# Side chain by side chain: a minibinder for VapC15

The target is the bacterial ribonuclease VapC15: MSGILVDTCVWSVSLRGNSEAETFAAQQLARLVDDNQVKIIGAIRQELLSGYTDKSRYEALRQKLKHFPNEPVIDSDYEAAAEYSNFCRSKGIQGSHTDFLICAVAIRAEFKIYTTDKDYDHYAKHLPIMLFEKT

The starting design is a 73-residue minibinder: SVEAQIRAWLYALMRSIEANPEGVTGRAIFVAFLFVNTLRAREAQRGESSAELRAIRARVQEVSDAKARRAAQ

The site is mostly helical. The binder's second helix covers a hydrophobic patch that includes target Trp11, Leu15, Ala30, Val33 and Phe68, then reaches the target's Gly17–Ser19 loop. Its first helix lies against target Thr23, Phe24 and Gln27.

All structures and outcomes here are computed predictions, not laboratory measurements. Each mutant is built from and compared with the incumbent, the best design so far.

## F30Q

Q: Binder Phe30, on helix 2, rests against target Trp11, Val33, Lys64 and Phe68. What happens with glutamine there?

A: The substitution is predicted to be very harmful. No reliable bound arrangement emerges, probably because a polar amide cannot replace an aromatic ring in these greasy surroundings.

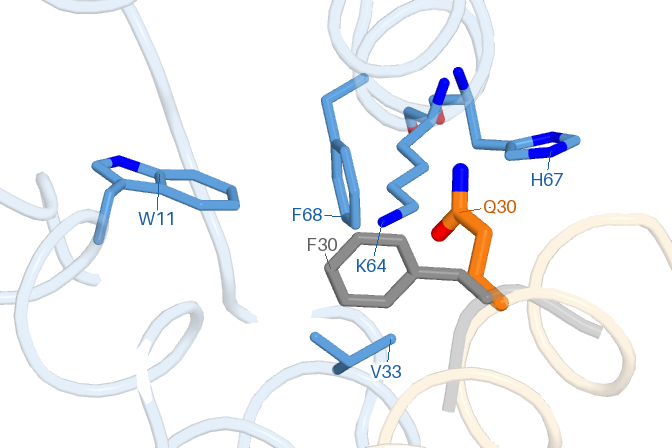
F30Q overlaid on the earlier design's pose, with the old side chain gray, the new one orange, and target Trp11, Val33, Lys64 and Phe68 blue. In every panel, a dashed line is a polar contact in that particular model; only those that persist from model to model count as bonds in the text.

## W9E

Q: On helix 1, binder Trp9 hydrogen-bonds to target Asp34. How does glutamate compare?

A: It outperforms tryptophan in silico, making this mutant the incumbent. Glu9 hydrogen-bonds to target Gln27, while binder Ile6 gains contact with target Thr23 and Gln27. Removing the bulky ring may let the helix settle closer.

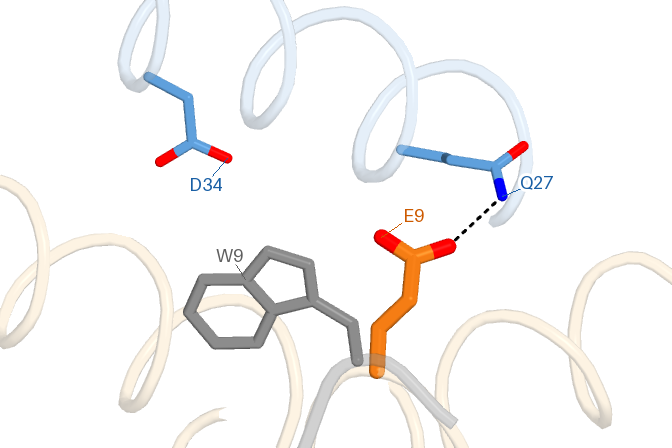
W9E with target Gln27 and Asp34.

## F35V

Q: Binder Phe35, on helix 2, lies over target Ala30. What does valine do here?

A: The predicted effect is strongly negative. The binder cannot be placed with confidence, suggesting that valine is too short to fill the space above the small alanine.

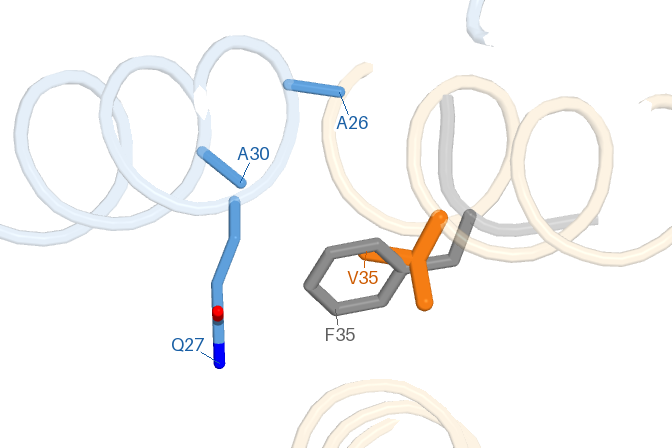
F35V with target Ala26, Gln27 and Ala30.

## A41N

Q: Farther along helix 2, binder Ala41 only grazes target Arg16, Gly17 and Asn18. What about asparagine?

A: This is predicted to be helpful and is carried forward. Asn41 hydrogen-bonds to the backbone of target Arg16, so the gain plausibly comes from a polar contact that alanine's methyl group cannot make.

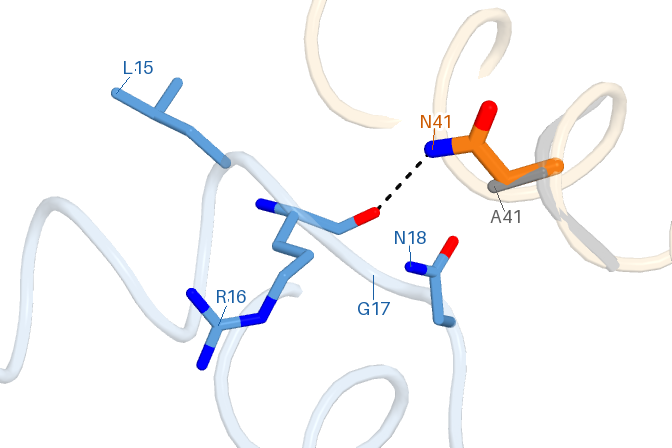
A41N beside target Leu15 through Asn18.

## E3R

Q: Binder Glu3, on helix 1, brushes target Thr23. What follows from reversing its charge?

A: The mutant underperforms badly in silico. Arg3 forms a salt bridge with target Glu20, while binder Arg27 loses a hydrogen bond to target Asn36. That exchange does not readily explain so large a drop.

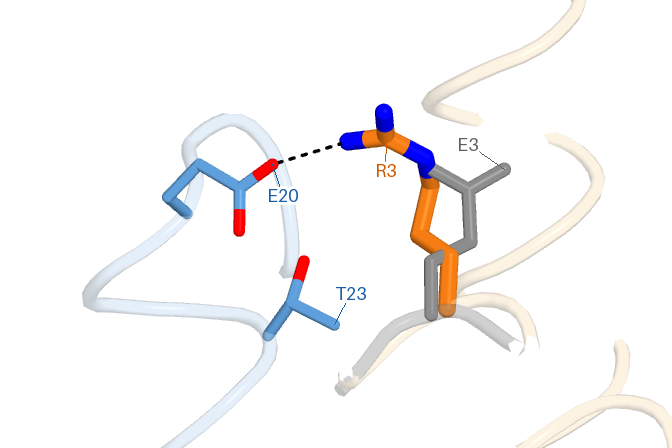
E3R with target Glu20 and Thr23.

## R27W

Q: Binder Arg27, on helix 2, touches target Val33 and Phe68 and hydrogen-bonds to target Asn36. How does tryptophan fare?

A: It is predicted to be very harmful. The ring touches the same residues without the hydrogen bond. This partly polar spot may prefer a flexible, polar side chain.

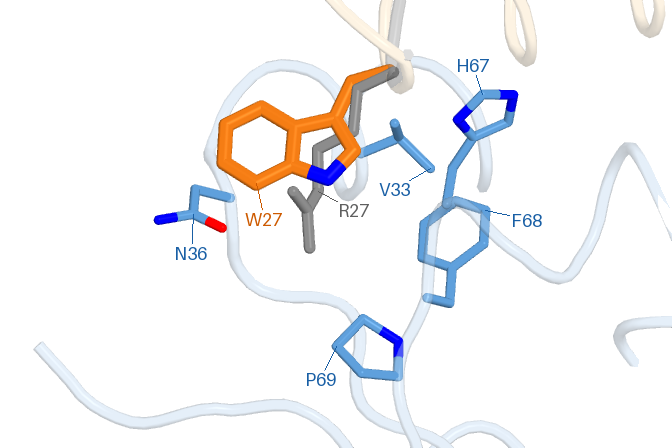
R27W with target Val33, Asn36, His67 and Phe68.

## V31I

Q: Binder Val31, on helix 2, meets target Ala30 and Val33. What does isoleucine's extra carbon change?

A: The predicted effect is positive, and the mutant becomes the incumbent. Ile31 keeps those contacts and reaches target Asp34, probably filling the space more completely.

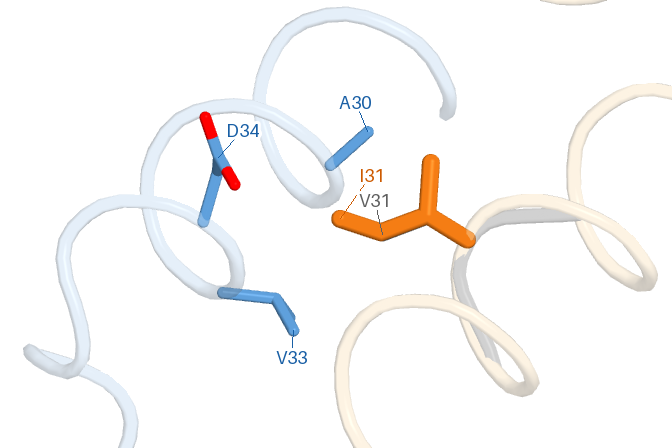
V31I with target Ala30, Val33 and Asp34.

## R27W alongside Ile31

Q: Binder Arg27 now rests against target Val33 and Asn36. What does tryptophan do in this setting?

A: It underperforms the incumbent in silico. Trp27 adds contact with target Phe68 and a hydrogen bond to the backbone of target His67, so the contacts alone do not account for the loss.

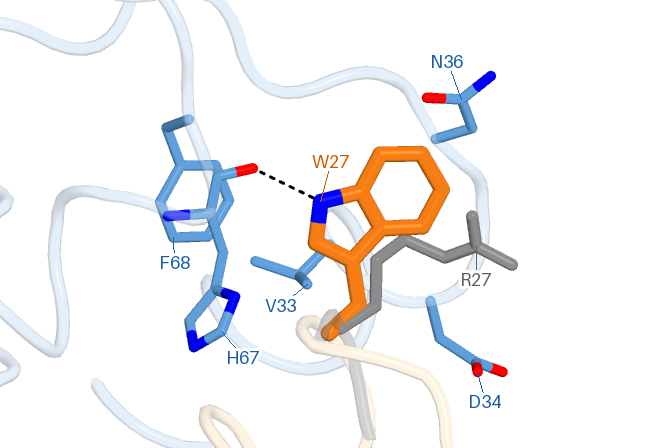
R27W with target Val33, Asp34, Asn36, His67 and Phe68.

## R42E

Q: Binder Arg42, on helix 2, hydrogen-bonds to the backbone of target Asn18 and touches target Ser19. What if it becomes glutamate?

A: The predicted effect is sharply negative. Glu42 merely skims target Gly17, Ser19 and Thr23. The likely problem is that glutamate is shorter and cannot donate a hydrogen bond to the loop.

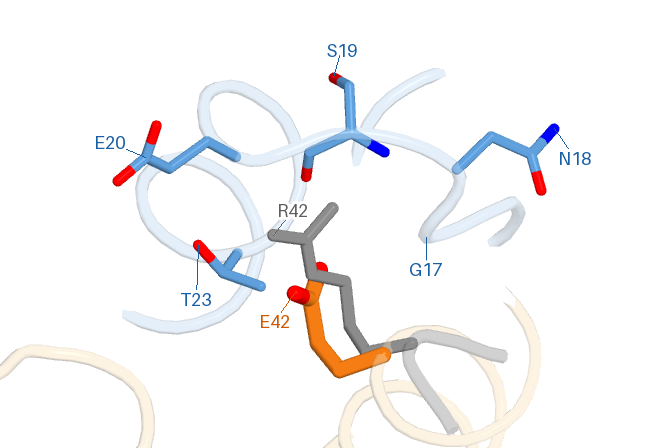
R42E beside target Gly17 through Glu20 and Thr23.

## E9H

Q: Binder Glu9 hydrogen-bonds to target Gln27. How does histidine compare?

A: The swap is predicted to be harmless, with no real gain, so Glu9 stays. His9 makes no lasting target contact. This suggests that W9E owed more to removing tryptophan than to adding a hydrogen bond.

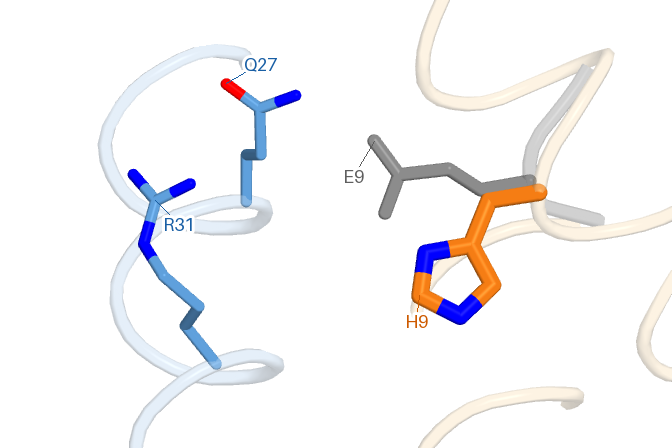
E9H with target Gln27 and Arg31.

## L34A

Q: Binder Leu34, on helix 2, sits among target Leu15, Ala26, Leu29 and Ala30. What happens with alanine?

A: In silico, the mutant underperforms by a wide margin. No dependable complex is predicted, presumably because trimming leucine leaves a hole in the hydrophobic interface.

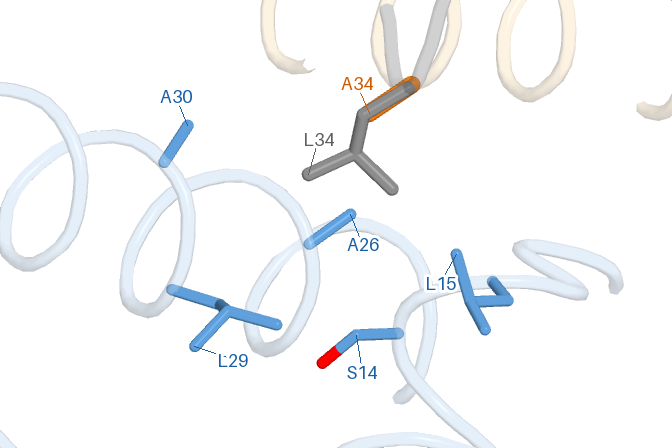
L34A with target Leu15, Ala26, Leu29 and Ala30.

## R27Q

Q: What if binder Arg27, next to target Val33 and Asn36, becomes glutamine?

A: The predicted effect is about neutral, and the incumbent stands. The glutamine touches target Val33 and hydrogen-bonds to target Asn36, so a flexible polar side chain seems sufficient even without a charge.

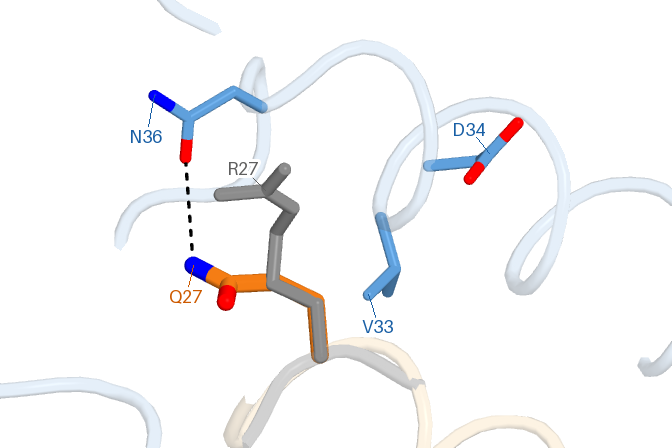
R27Q with target Val33, Asp34 and Asn36.

## S1Y

Q: Binder Ser1, just before helix 1, has no stable contact with the target. What does tyrosine bring?

A: It is predicted to be highly harmful. Tyr1 finds no steady partner either, and binder Phe30 gains contact with target Leu15. Neither observation explains the result.

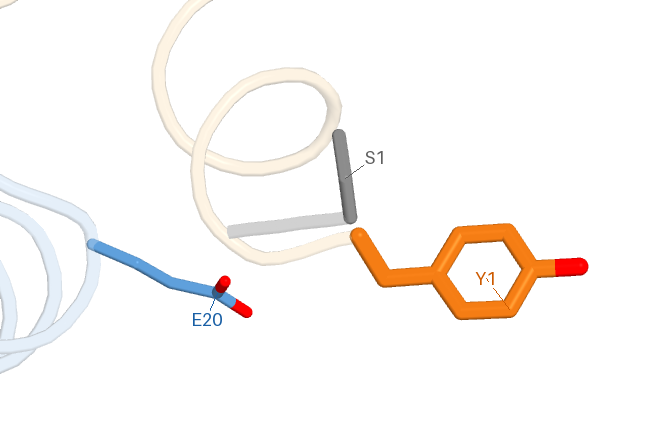
S1Y with target Glu20.

## T38Y

Q: Binder Thr38, on helix 2, leans on target Thr23. How does tyrosine fare in its place?

A: The mutant underperforms severely in silico. Its placement on the target becomes uncertain, perhaps because the large ring has no room where threonine fits.

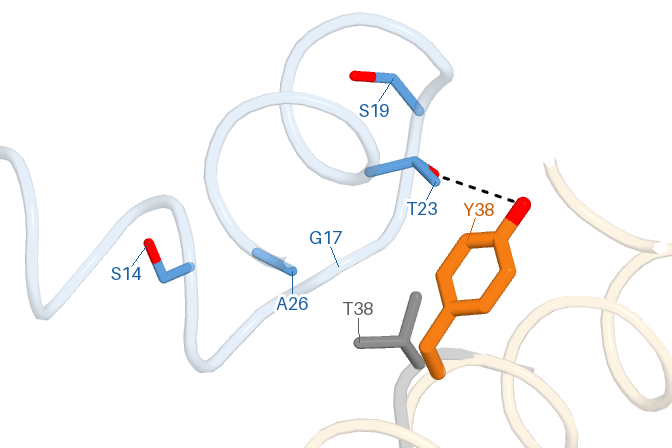
T38Y with target Ser14, Gly17, Ser19, Thr23 and Ala26.

## E9L+F30A

Q: Binder Glu9 hydrogen-bonds to target Gln27, and binder Phe30 contacts target Trp11, Leu29, Val33, Lys64 and Phe68. What if they become leucine and alanine?

A: Together they are predicted to be very harmful, and no convincing binding mode remains. Losing the ring is the likelier cause, given F30Q, but neither substitution is tested alone.

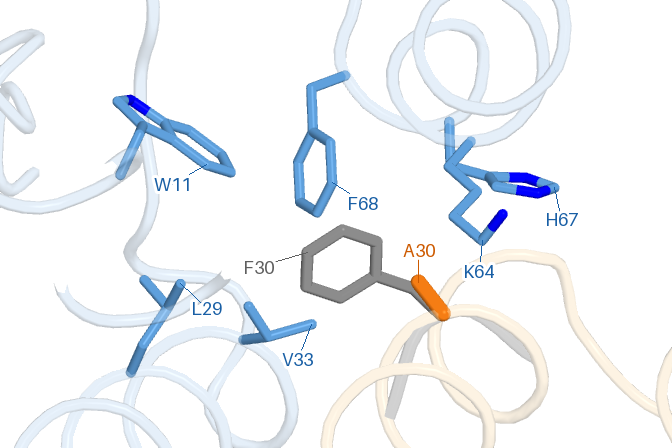
F30A overlaid on the earlier design's pose, with target Trp11, Leu29, Val33, Lys64 and Phe68.

## I6V+N37D

Q: Binder Ile6, on helix 1, contacts target Thr23 and Gln27, while binder Asn37, on helix 2, scarcely reaches target Lys64. What do valine and aspartate do?

A: The pair outperforms the incumbent in silico, and both are kept. Val6 retains its partners, and Asp37 forms a salt bridge with target Lys64. Charge pairing is a plausible contributor, though the two effects cannot be separated.

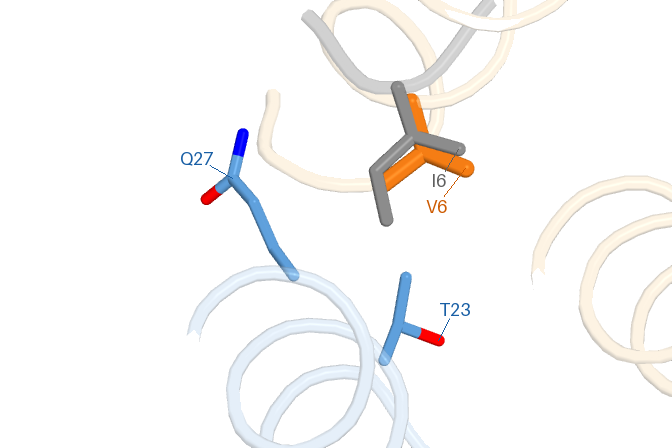
I6V with target Thr23 and Gln27.

## F33L

Q: Binder Phe33, on helix 2, lies against target Lys64. How does leucine compare?

A: It is predicted to be harmless but no improvement, so Phe33 stays. Leu33 keeps the contact, suggesting that a nonaromatic hydrophobic group serves about equally well.

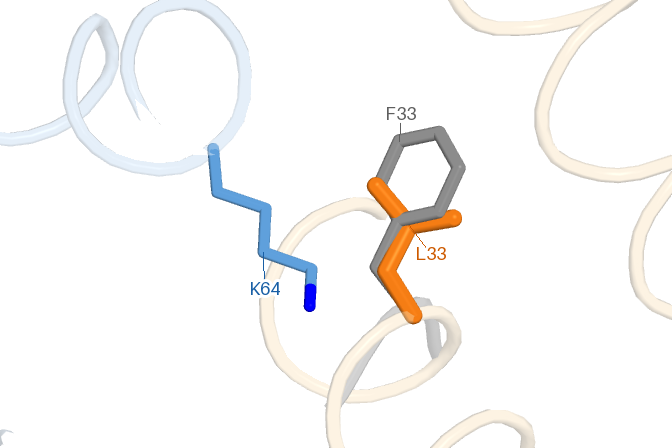
F33L with target Lys64.

## I6V+W9E+V31I+N37D+A41N

The best design of the series carries these five substitutions and far outperforms the start in silico, with a confidently predicted interface.

Its sequence is: SVEAQVRAELYALMRSIEANPEGVTGRAIFIAFLFVDTLRNREAQRGESSAELRAIRARVQEVSDAKARRAAQ

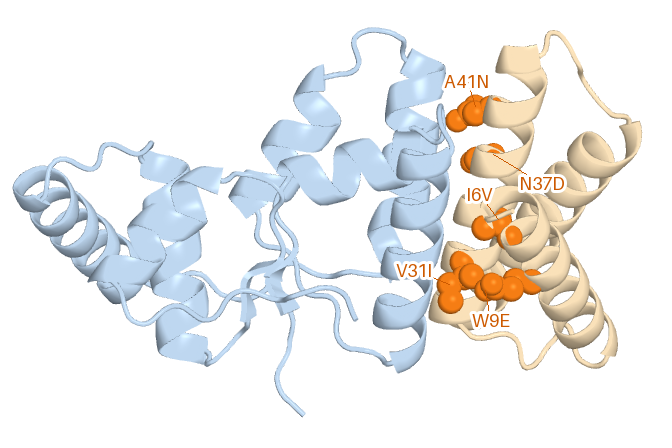
The final complex, with the target pale blue, the binder pale orange and side chains that differ from the start as orange spheres.

## What VapC15 wants from a binder

The predictions favor a hydrophobic core on the binder's second helix: an aromatic ring at 30, isoleucine at 31, leucine at 34 and a large side chain such as phenylalanine at 35.

Around that core, they favor well-placed polar groups. Binder Asn41 and Arg42 hydrogen-bond to the target backbone at Arg16 and Asn18. Binder Asp37 pairs with target Lys64, although its benefit is seen only together with binder Val6. There is some latitude elsewhere on the binder: glutamate or histidine at 9, arginine or glutamine at 27, and phenylalanine or leucine at 33.

The predictions argue against shrinking binder positions 30, 34 or 35, reversing the charge at 3 or 42, and placing tryptophan at 9 or 27 or tyrosine at 1 or 38. As E3R and R27W show, an added salt bridge or hydrogen bond does not by itself improve predicted binding.